Biochemist: Our target is a bacterial polyketide cyclase/dehydrase, and the binder is an antibody Fv, a VH paired with a VL. Each chain is numbered sequentially as shown.
Target sequence: MHHIESMIRIYAPCEKVWQVLTDFESYPNWNPFIKSISGELKLGRKLQVKILPPNEKEMSFSPTIIRTLAGREIRWSGKFLIKGLFDGEHYFELEQIDEHTTLFVQGEYFSGLLVGLMSGILEKTKMGFQHMNRALKKTCES
Starting binder: VH: EVQLVESGGGLVQPGGSLRLSCAASGLTFRRYKISWVRQAPGKGLEWVSVFINPFLQKNADSVKGRFTISRDNSKNTLYLQMNSLRAEDTAVYYCARDDLLKPDVVWGQGTTVTVSS VL: DIQMTQSPSSLSASVGDRVTITCRASQSIDNSLNWYQQKPGKAPKLLIYANKYLQSGVPSRFSGSGSGTDFTLTISSLQPEDFAIYYCQEDLDLETLYTFGPGTKVDIK

Predicted starting complex, target first:
Amino acid sequence: MHHIESMIRIYAPCEKVWQVLTDFESYPNWNPFIKSISGELKLGRKLQVKILPPNEKEMSFSPTIIRTLAGREIRWSGKFLIKGLFDGEHYFELEQIDEHTTLFVQGEYFSGLLVGLMSGILEKTKMGFQHMNRALKKTCES
Amino acid sequence: EVQLVESGGGLVQPGGSLRLSCAASGLTFRRYKISWVRQAPGKGLEWVSVFINPFLQKNADSVKGRFTISRDNSKNTLYLQMNSLRAEDTAVYYCARDDLLKPDVVWGQGTTVTVSS
Amino acid sequence: DIQMTQSPSSLSASVGDRVTITCRASQSIDNSLNWYQQKPGKAPKLLIYANKYLQSGVPSRFSGSGSGTDFTLTISSLQPEDFAIYYCQEDLDLETLYTFGPGTKVDIK
């Protein structure tokens, strides 16, 4: 079991951060890590996601939404091979600190038999989260 | 009311060691980031070490390899172990608590470290 | 690695004067800029966070402006108790160390 997490303080109201985060059509315009994302933001729905980790090739996958709380959380789960070999659970969490400040957290739990063999991609994935966090902050604060 | 109390400062010879303590409340992964900030006599403020969570701590390049930050949850206390001390490490050392959820920084009163023969 | 500079390094002004202090970051830090006041023998005191929001208990004569790489602290009418050193500080990345500017000393004539 591996867990990676990143966080950033965004000086904008939670409602603004949520609006930018959930405007999937605009992701190619600002997001250096999630190059595209589409689908319905609804429990049980599959999304189509394309990511570009630093110094890696683009990767595509179709995770299933397992939790969504408006203004607070999006969580999805997917498998990259056979279930139990390499599985991922990704989350975005927002917490409004005050009327001008939001804490944005994103992370992922990795599990399965092959997780230890893929440590290099996990490190680059964390860097990708950090790049996205900074871009989200810049977008929300402009 | 949150209070930070630093202790452990004193006079030490070059090459010596000293352990600073910061008693603080509410240290959690998502809640608080605790740092050591120092100020040499007549100089500006420098962030030297930070504890963010058990898996993420950082030191400034100027003290990397010599200083180690750690936390004892049972005592709600943060430590700065300072080894191989140099004259340029002479400073007032402040403990600073940054509320990750609330942009509100609480500072201790400082503890003085003097590295001199 | 973010570098912070401040200008001027020191200034003298009279009570009632408008005082401005500038801070520049080596790269964009958006609005992640704080202003601190420090008096001799005391811990630093946060005045302004996120470039423009006053910390609780701070007089309204203090204000911040700017964004990105260029920031200004303004004291609209200098008071005798404002004799201090003022530091800008960035907090862009919560997962590492922050950076202080070198400070600006304000002396009252």
């Amino acid at each position: 079991m591996h867990h990676i997490e990143s966080m950033i303080r965004i000086y904008a109201p939670c409602e603004k951060v949520w609006q930018v985060l959930t405007d999937f059509e605009s992701y190619p315009n600002w997001n250096p890590f999630i190059k595209s994302i589409s689908g319905e933001l609804k429990l049980g729905r599959k999304l189509q996601v394309k990511i570009l980790p630093p110094n890696e090739k683009e990767m595509s996958f179709s995770p299933t939404i397992i939790r969504t709380l408006a203004g607070r959380e999006i969580r999805w789960s997917g498998k990259f091979l056979i279930k139990g070999l390499f599985d991922g659970e990704h989350y975005f969490e927002l917490e409004q600190i005050d009327e001008h400040t939001t804490l944005f957290v994103q992370g992922e739990y990795f599990s399965g038999l092959l997780v230890g063999l893929m440590s290099g991609i996990l490190e680059k994935t964390k860097m990708g989260f950090q790049h996205m966090n900074r871009a989200l902050k810049k977008t929300c604060e402009s | 009311e949150v209070q930070l109390v630093e202790s452990g400062g004193g006079l030490v010879q070059p090459g010596g060691s000293l352990r600073l303590s910061c008693a603080a409340s509410g240290l959690t992964f998502r809640r608080y980031k605790i740092s050591w900030v120092r100020q040499a006599p007549g100089k500006g403020l420098e962030w030297v070490s930070v504890f963010i969570n058990p898996f993420l701590q950082k030191n400034a390049d100027s003290v990397k390899g010599r200083f180690t930050i750690s936390r004892d949850n049972s005592k709600n206390t943060l430590y700065l172990q300072m080894n191989s001390l140099r004259a340029e490490d002479t400073a007032v050392y402040y403990c600073a608590r940054d509320d990750l959820l609330k942009p509100d920084v609480v500072w201790g009163q400082g503890t003085t470290v003097t590295v001199s023969s | 690695d973010i570098q912070m500079t401040q200008s001027p390094s020191s200034l003298s002004a009279s009570v009632g004067d408008r005082v401005t202090i500038t801070c520049r970051a080596s790269q964009s830090i958006d609005n992640s800029l704080n202003w601190y006041q420090q008096k001799p023998g005391k811990a630093p005191k946060l005045l302004i966070y996120a470039n423009k929001y006053l910390q609780s208990g701070v007089p309204s004569r203090f204000s911040g402006s700017g964004s990105g790489t260029d920031f200004t602290l303004t004291i609209s009418s200098l008071q005798p108790e404002d004799f201090a050193i003022y530091y800008c500080q960035e907090d862009l990345d919560l997962e590492t160390l922050y950076t202080f500017g070198p400070g600006t000393k304000v002396d009252i004539k």
Where is the site, and what is it made of?

Structural biologist: It combines a strand surface with a helix. The target's strands offer Glu5 to Arg9, Tyr91, Glu93, Glu95, Ile97, Leu103 and Val105; its helix offers Lys126, Gln130, Arg134, Lys137 and Glu141; Tyr11 sits in a loop. So acidic, basic and greasy patches lie side by side. Structures and outcomes here are all computed; they estimate interface quality, and no experiment backs them.

Biochemist: The starting binder is our first reference. Take VL Ser32→Arg in CDR-L1 plus VL Leu94→Arg in CDR-L3. What did the old residues touch, and is this candidate a predicted improvement over the reference?

Structural biologist: No, it's a predicted step backward, so the reference stays. The model can't place the reference reliably on the target, so neither old residue has a contact I can cite. The double mutant isn't placed reliably either, and the contacts leave the result unexplained.

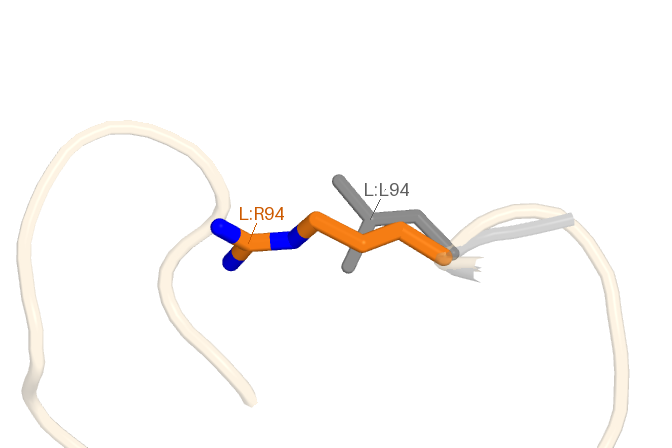
VL Leu94→Arg, with the old side chain gray and the new one orange; target residues are blue in these close-ups, but none is near enough to be drawn here. In every panel, a dashed line is a polar contact in that particular model; a bond that most other predictions lack is treated as absent in the text.

Biochemist: Next, VL Tyr49→Lys in the framework plus VL Asp91→Glu in CDR-L3, again with no dependable contacts beforehand. Is that a gain or a loss for binding, in your view?

Structural biologist: Seemingly a loss, by prediction, and the reference is unchanged. There is still no trustworthy placement, so I can't say which mutation matters or why.

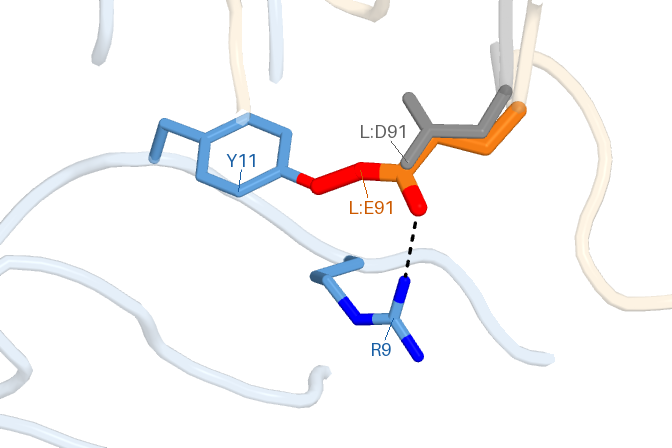
VL Asp91→Glu, with target Arg9 and Tyr11.

Biochemist: VL Ser32→Asn in CDR-L1, alone. The old serine has no reliable contact to report. Does predicted binding rise?

Structural biologist: No, it falls, and the starting binder remains the reference. Asparagine is polar like serine but larger. With no dependable placement, a size problem would be only a guess.

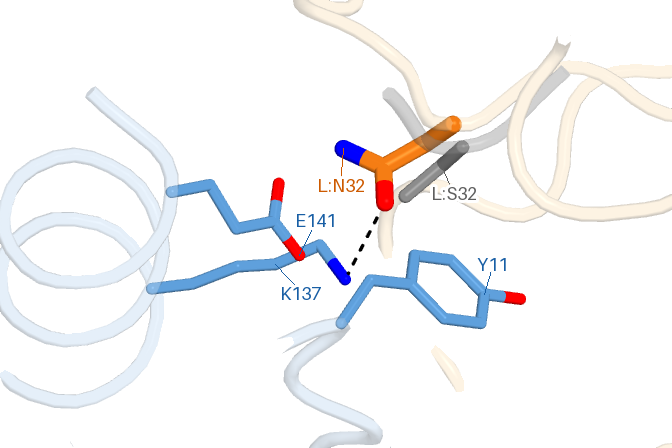
VL Ser32→Asn, with target Tyr11, Lys137 and Glu141.

Biochemist: Now VL Gln27→Trp in CDR-L1 plus VL Glu95→Asp in CDR-L3, both starting without a reliable contact. How does the pair alter the way the binder recognises the target?

Structural biologist: Predicted recognition improves by a large margin, and both mutations carry forward. The model now places the binder with some confidence. VL Asp95 forms a salt bridge with target Lys126, hydrogen-bonds to Gln130 and to the backbone of Met7, and rests against Ser6. VL Trp27 only grazes Arg134. Aspartate keeps the acid on a shorter side chain, which may suit this spot, but the two mutations were never separated.

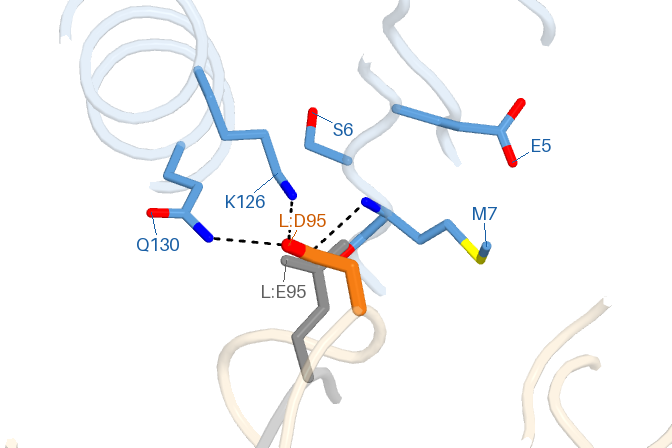
VL Glu95→Asp, with target Glu5, Ser6, Met7, Lys126 and Gln130.

Biochemist: VL Asp30→Gly, in CDR-L1. In the new reference, that aspartate sits close to target Glu141, acid facing acid. In which direction does the change push predicted binding?

Structural biologist: Upward, a plain gain, so Gly30 joins the reference. Glycine makes only slight contact with Lys137 and Glu141. VL Asn31 now reaches Tyr11, although VH Leu100 loses Met7 and VH Leu101 loses Glu95. Relief from like-charge repulsion is the likely reason.

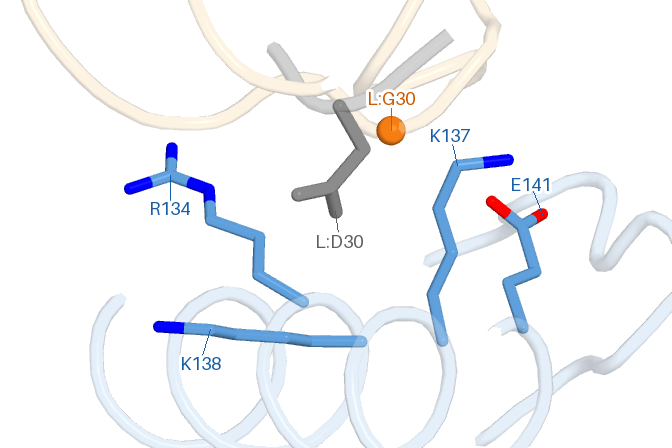
VL Asp30→Gly, with target Arg134, Lys137, Lys138 and Glu141.

Biochemist: VH Pro103→Asp in CDR-H3 plus VL Gly30→Tyr in CDR-L1. The proline lies against target Arg9; the glycine lightly meets Lys137 and Glu141. Is this candidate a predicted improvement over the reference?

Structural biologist: No, it's about on par, and the reference stays. VH Asp103 adds a salt bridge to Arg9, VL Tyr30 lies over Lys137 and Lys138, and VH Ile52, Leu100 and Leu101 pick up Met7 or Glu95. The longer contact list doesn't explain the lack of a gain.

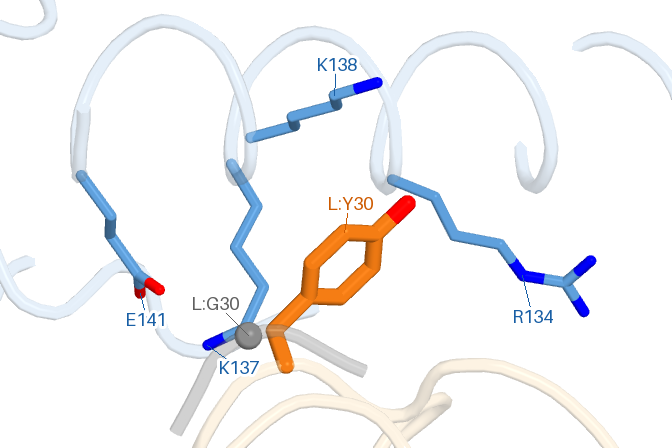
VL Gly30→Tyr, with target Arg134, Lys137, Lys138 and Glu141.

Biochemist: VH Arg31→Phe in CDR-H1 plus VH Asn53→Gly in CDR-H2. Arg31 has no steady contact, and Asn53 only brushes target Glu5. A gain or a loss, would you say?

Structural biologist: Seemingly a gain, a plain one by prediction, and both mutations carry forward. VH Phe31 now lies against Met7, Glu95, Leu103 and Val105, while Gly53 touches nothing steadily. Nearby, VH Arg30 forms salt bridges with Glu5 and Glu93, and VH Ile52 meets Met7. An aromatic ring plausibly suits that largely greasy patch, though the pair wasn't split.

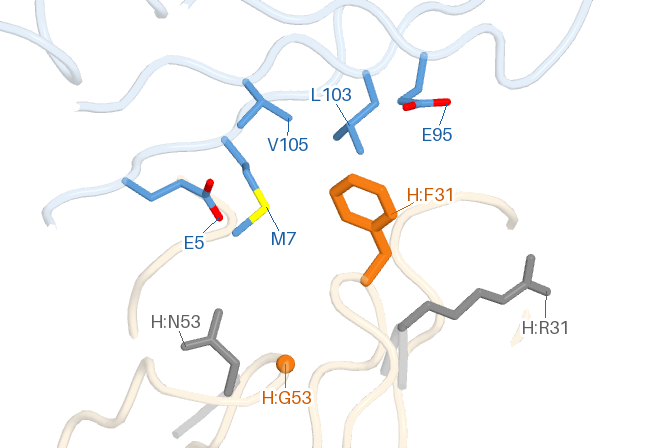
VH Arg31→Phe plus VH Asn53→Gly, with target Glu5, Met7, Glu95, Leu103 and Val105.

Biochemist: VL Leu94→Met plus VL Asp95→Asn, both in CDR-L3. Leu94 covers target Met7, Ile8 and Arg9 and shares a backbone hydrogen bond with Met7; Asp95 keeps the contacts you described. Does predicted binding rise?

Structural biologist: No, it falls a long way, and the reference holds. Met94 keeps its packing and adds Leu103, but the backbone bond goes. Asn95 keeps only its hydrogen bond to the Met7 backbone. Neutral asparagine can't form the salt bridge with Lys126, a likely part of the loss. Several VH contacts also weaken, so the blame can't be divided.

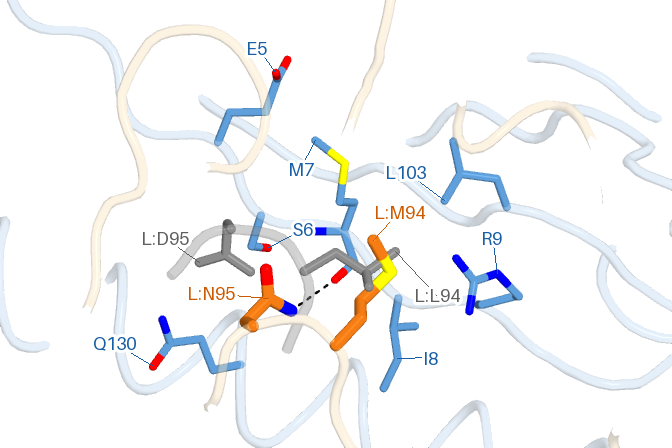
VL Leu94→Met plus VL Asp95→Asn, with target Glu5, Ser6, Met7, Ile8, Arg9, Leu103 and Gln130.

Biochemist: VH Arg30→Asn in CDR-H1 plus VL Leu92→Met in CDR-L3. Arg30 bridges target Glu5 and Glu93; Leu92 nestles against Ile8, Arg134 and Lys137. How does recognition change?

Structural biologist: Predicted recognition worsens, and the reference stays. VH Asn30 has no steady contact, whereas VL Met92 keeps all three of its neighbours. VH Phe31 also loses Met7, Glu95 and Leu103. Losing the positive charge opposite two acids is the likelier cause, but the mutations came together.

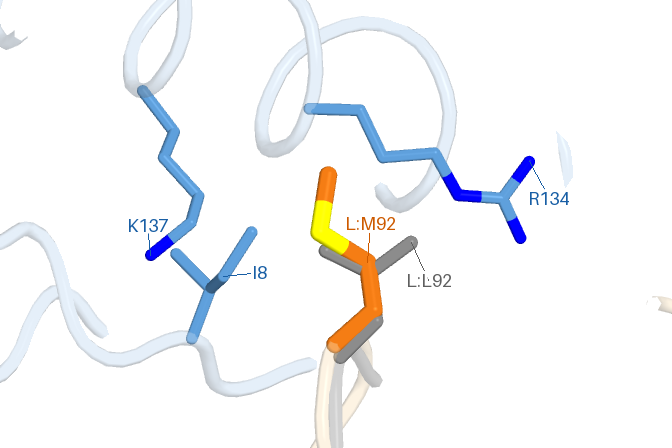
VL Leu92→Met, with target Ile8, Arg134 and Lys137.

Biochemist: VL Trp27→Asp plus VL Ser32→Phe, both in CDR-L1. Trp27 grazes target Arg134, and Ser32 hydrogen-bonds to Lys137. Which way does predicted binding go?

Structural biologist: Sharply downward, so the reference is kept. The model no longer places the binder reliably, leaving no new contacts to read. Phenylalanine's side chain can't replace serine's hydrogen bond, which may contribute, but neither mutation can be singled out.

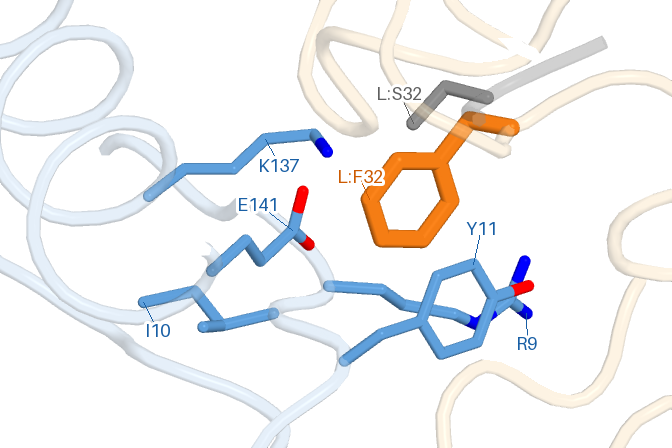
VL Ser32→Phe, with target Arg9, Ile10, Tyr11, Lys137 and Glu141.

Biochemist: VL Ser32→Val alone, then, with the same hydrogen bond to target Lys137 at stake. Is it a predicted improvement over the reference?

Structural biologist: No, it's a step backward, and Ser32 stays. Valine makes only faint contact with Tyr11 and Lys137. Its side chain can't hydrogen-bond, which probably accounts for the loss.

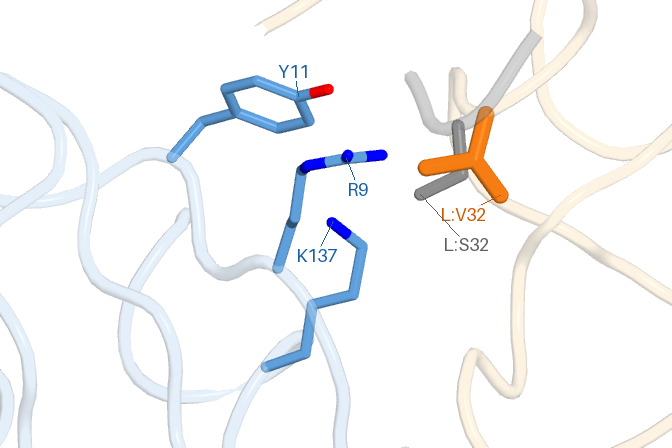
VL Ser32→Val, with target Arg9, Tyr11 and Lys137.

Biochemist: VL Asp93→Leu in CDR-L3. The aspartate forms a salt bridge with target Arg134. Gain or loss?

Structural biologist: Seemingly a loss, by prediction, and the reference is unchanged. Leu93 leans on Gln130 instead, and VL Asp95 gains a hydrogen bond to Ser6. Neither appears to make up for the lost charge pairing with Arg134.

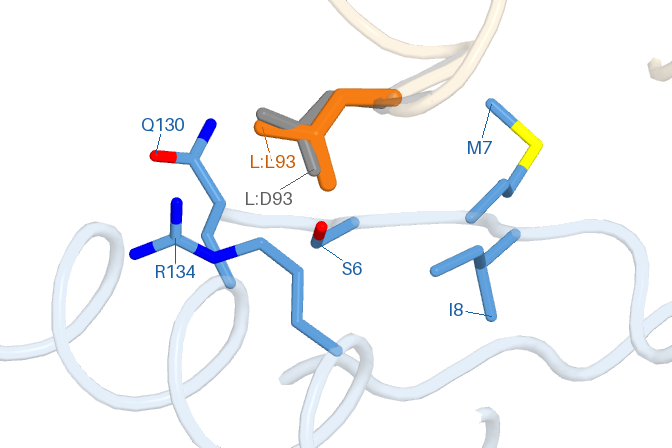
VL Asp93→Leu, with target Ser6, Met7, Ile8, Gln130 and Arg134.

Biochemist: VL Asp91→Asn, also in CDR-L3. This aspartate pairs with target Arg9. Does predicted binding rise?

Structural biologist: No, it stays about flat, and the reference keeps Asp91. Asn91 has only a slight contact with Arg9. The lost salt bridge may cost little because VH Asp98 also pairs with Arg9.

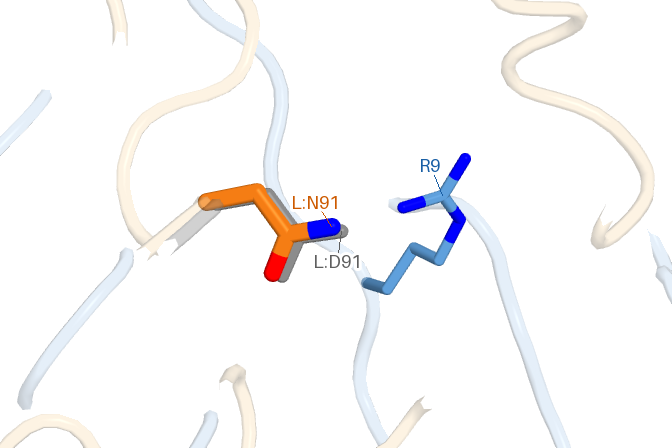
VL Asp91→Asn, with target Arg9.

Biochemist: VH Phe31→Asn in CDR-H1 plus VH Leu101→Ile in CDR-H3. Phe31 covers target Met7, Glu95, Leu103 and Val105; Leu101 meets Glu95 and Leu103. How does recognition change?

Structural biologist: Predicted recognition worsens, and the reference stands. Asn31 has no steady contact, and Ile101 shifts to Ile97. VH Arg30 loses both salt bridges and VH Ile52 loses Met7, though VH Pro103 gains Arg9. Small, polar asparagine is a poor substitute for a ring on a greasy patch, but the isoleucine may share the blame.

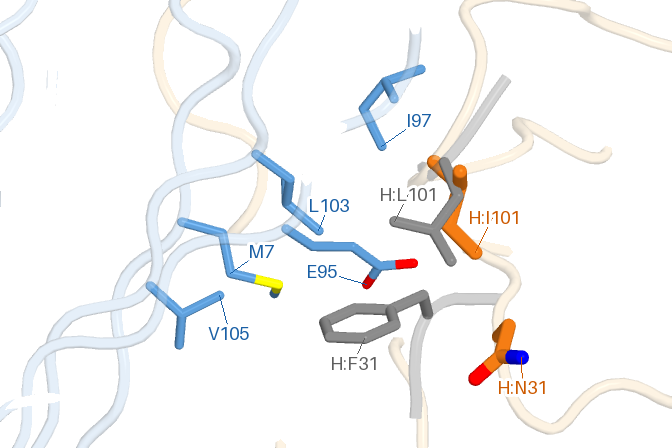
VH Phe31→Asn plus VH Leu101→Ile, with target Met7, Glu95, Ile97, Leu103 and Val105.

Biochemist: So which design is best overall?

Structural biologist: The reference carrying VL Trp27, Gly30 and Asp95 with VH Phe31 and Gly53. It is predicted to be far better than the starting binder, with a confidently modelled interface.
Final binder: VH: EVQLVESGGGLVQPGGSLRLSCAASGLTFRFYKISWVRQAPGKGLEWVSVFIGPFLQKNADSVKGRFTISRDNSKNTLYLQMNSLRAEDTAVYYCARDDLLKPDVVWGQGTTVTVSS VL: DIQMTQSPSSLSASVGDRVTITCRASWSIGNSLNWYQQKPGKAPKLLIYANKYLQSGVPSRFSGSGSGTDFTLTISSLQPEDFAIYYCQEDLDLDTLYTFGPGTKVDIK

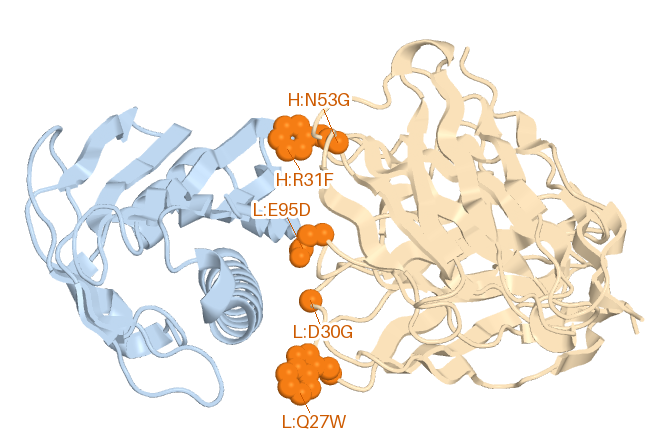
The whole final complex, target pale blue and binder pale orange, with side chains that differ from the start as orange spheres.

Biochemist: What does this target want from a binder?

Structural biologist: The predictions favor matching each patch. Against the helix, they favor acids at VL 93 and 95, facing Arg134 and Lys126, and serine at VL 32, where asparagine and valine each did worse alone. VL 30 should avoid an acid near Glu141; glycine serves, and tyrosine looks tolerable. On the strands, they favor an aromatic at VH 31, arginine at VH 30 facing Glu5 and Glu93, and leucine at VL 94, though the evidence at these three comes from paired mutations. VL 91 is more forgiving: asparagine roughly matches aspartate. The main things to avoid are stripping charge from a salt bridge that has no backup, placing like charges together, and putting small polar groups on the greasy patch.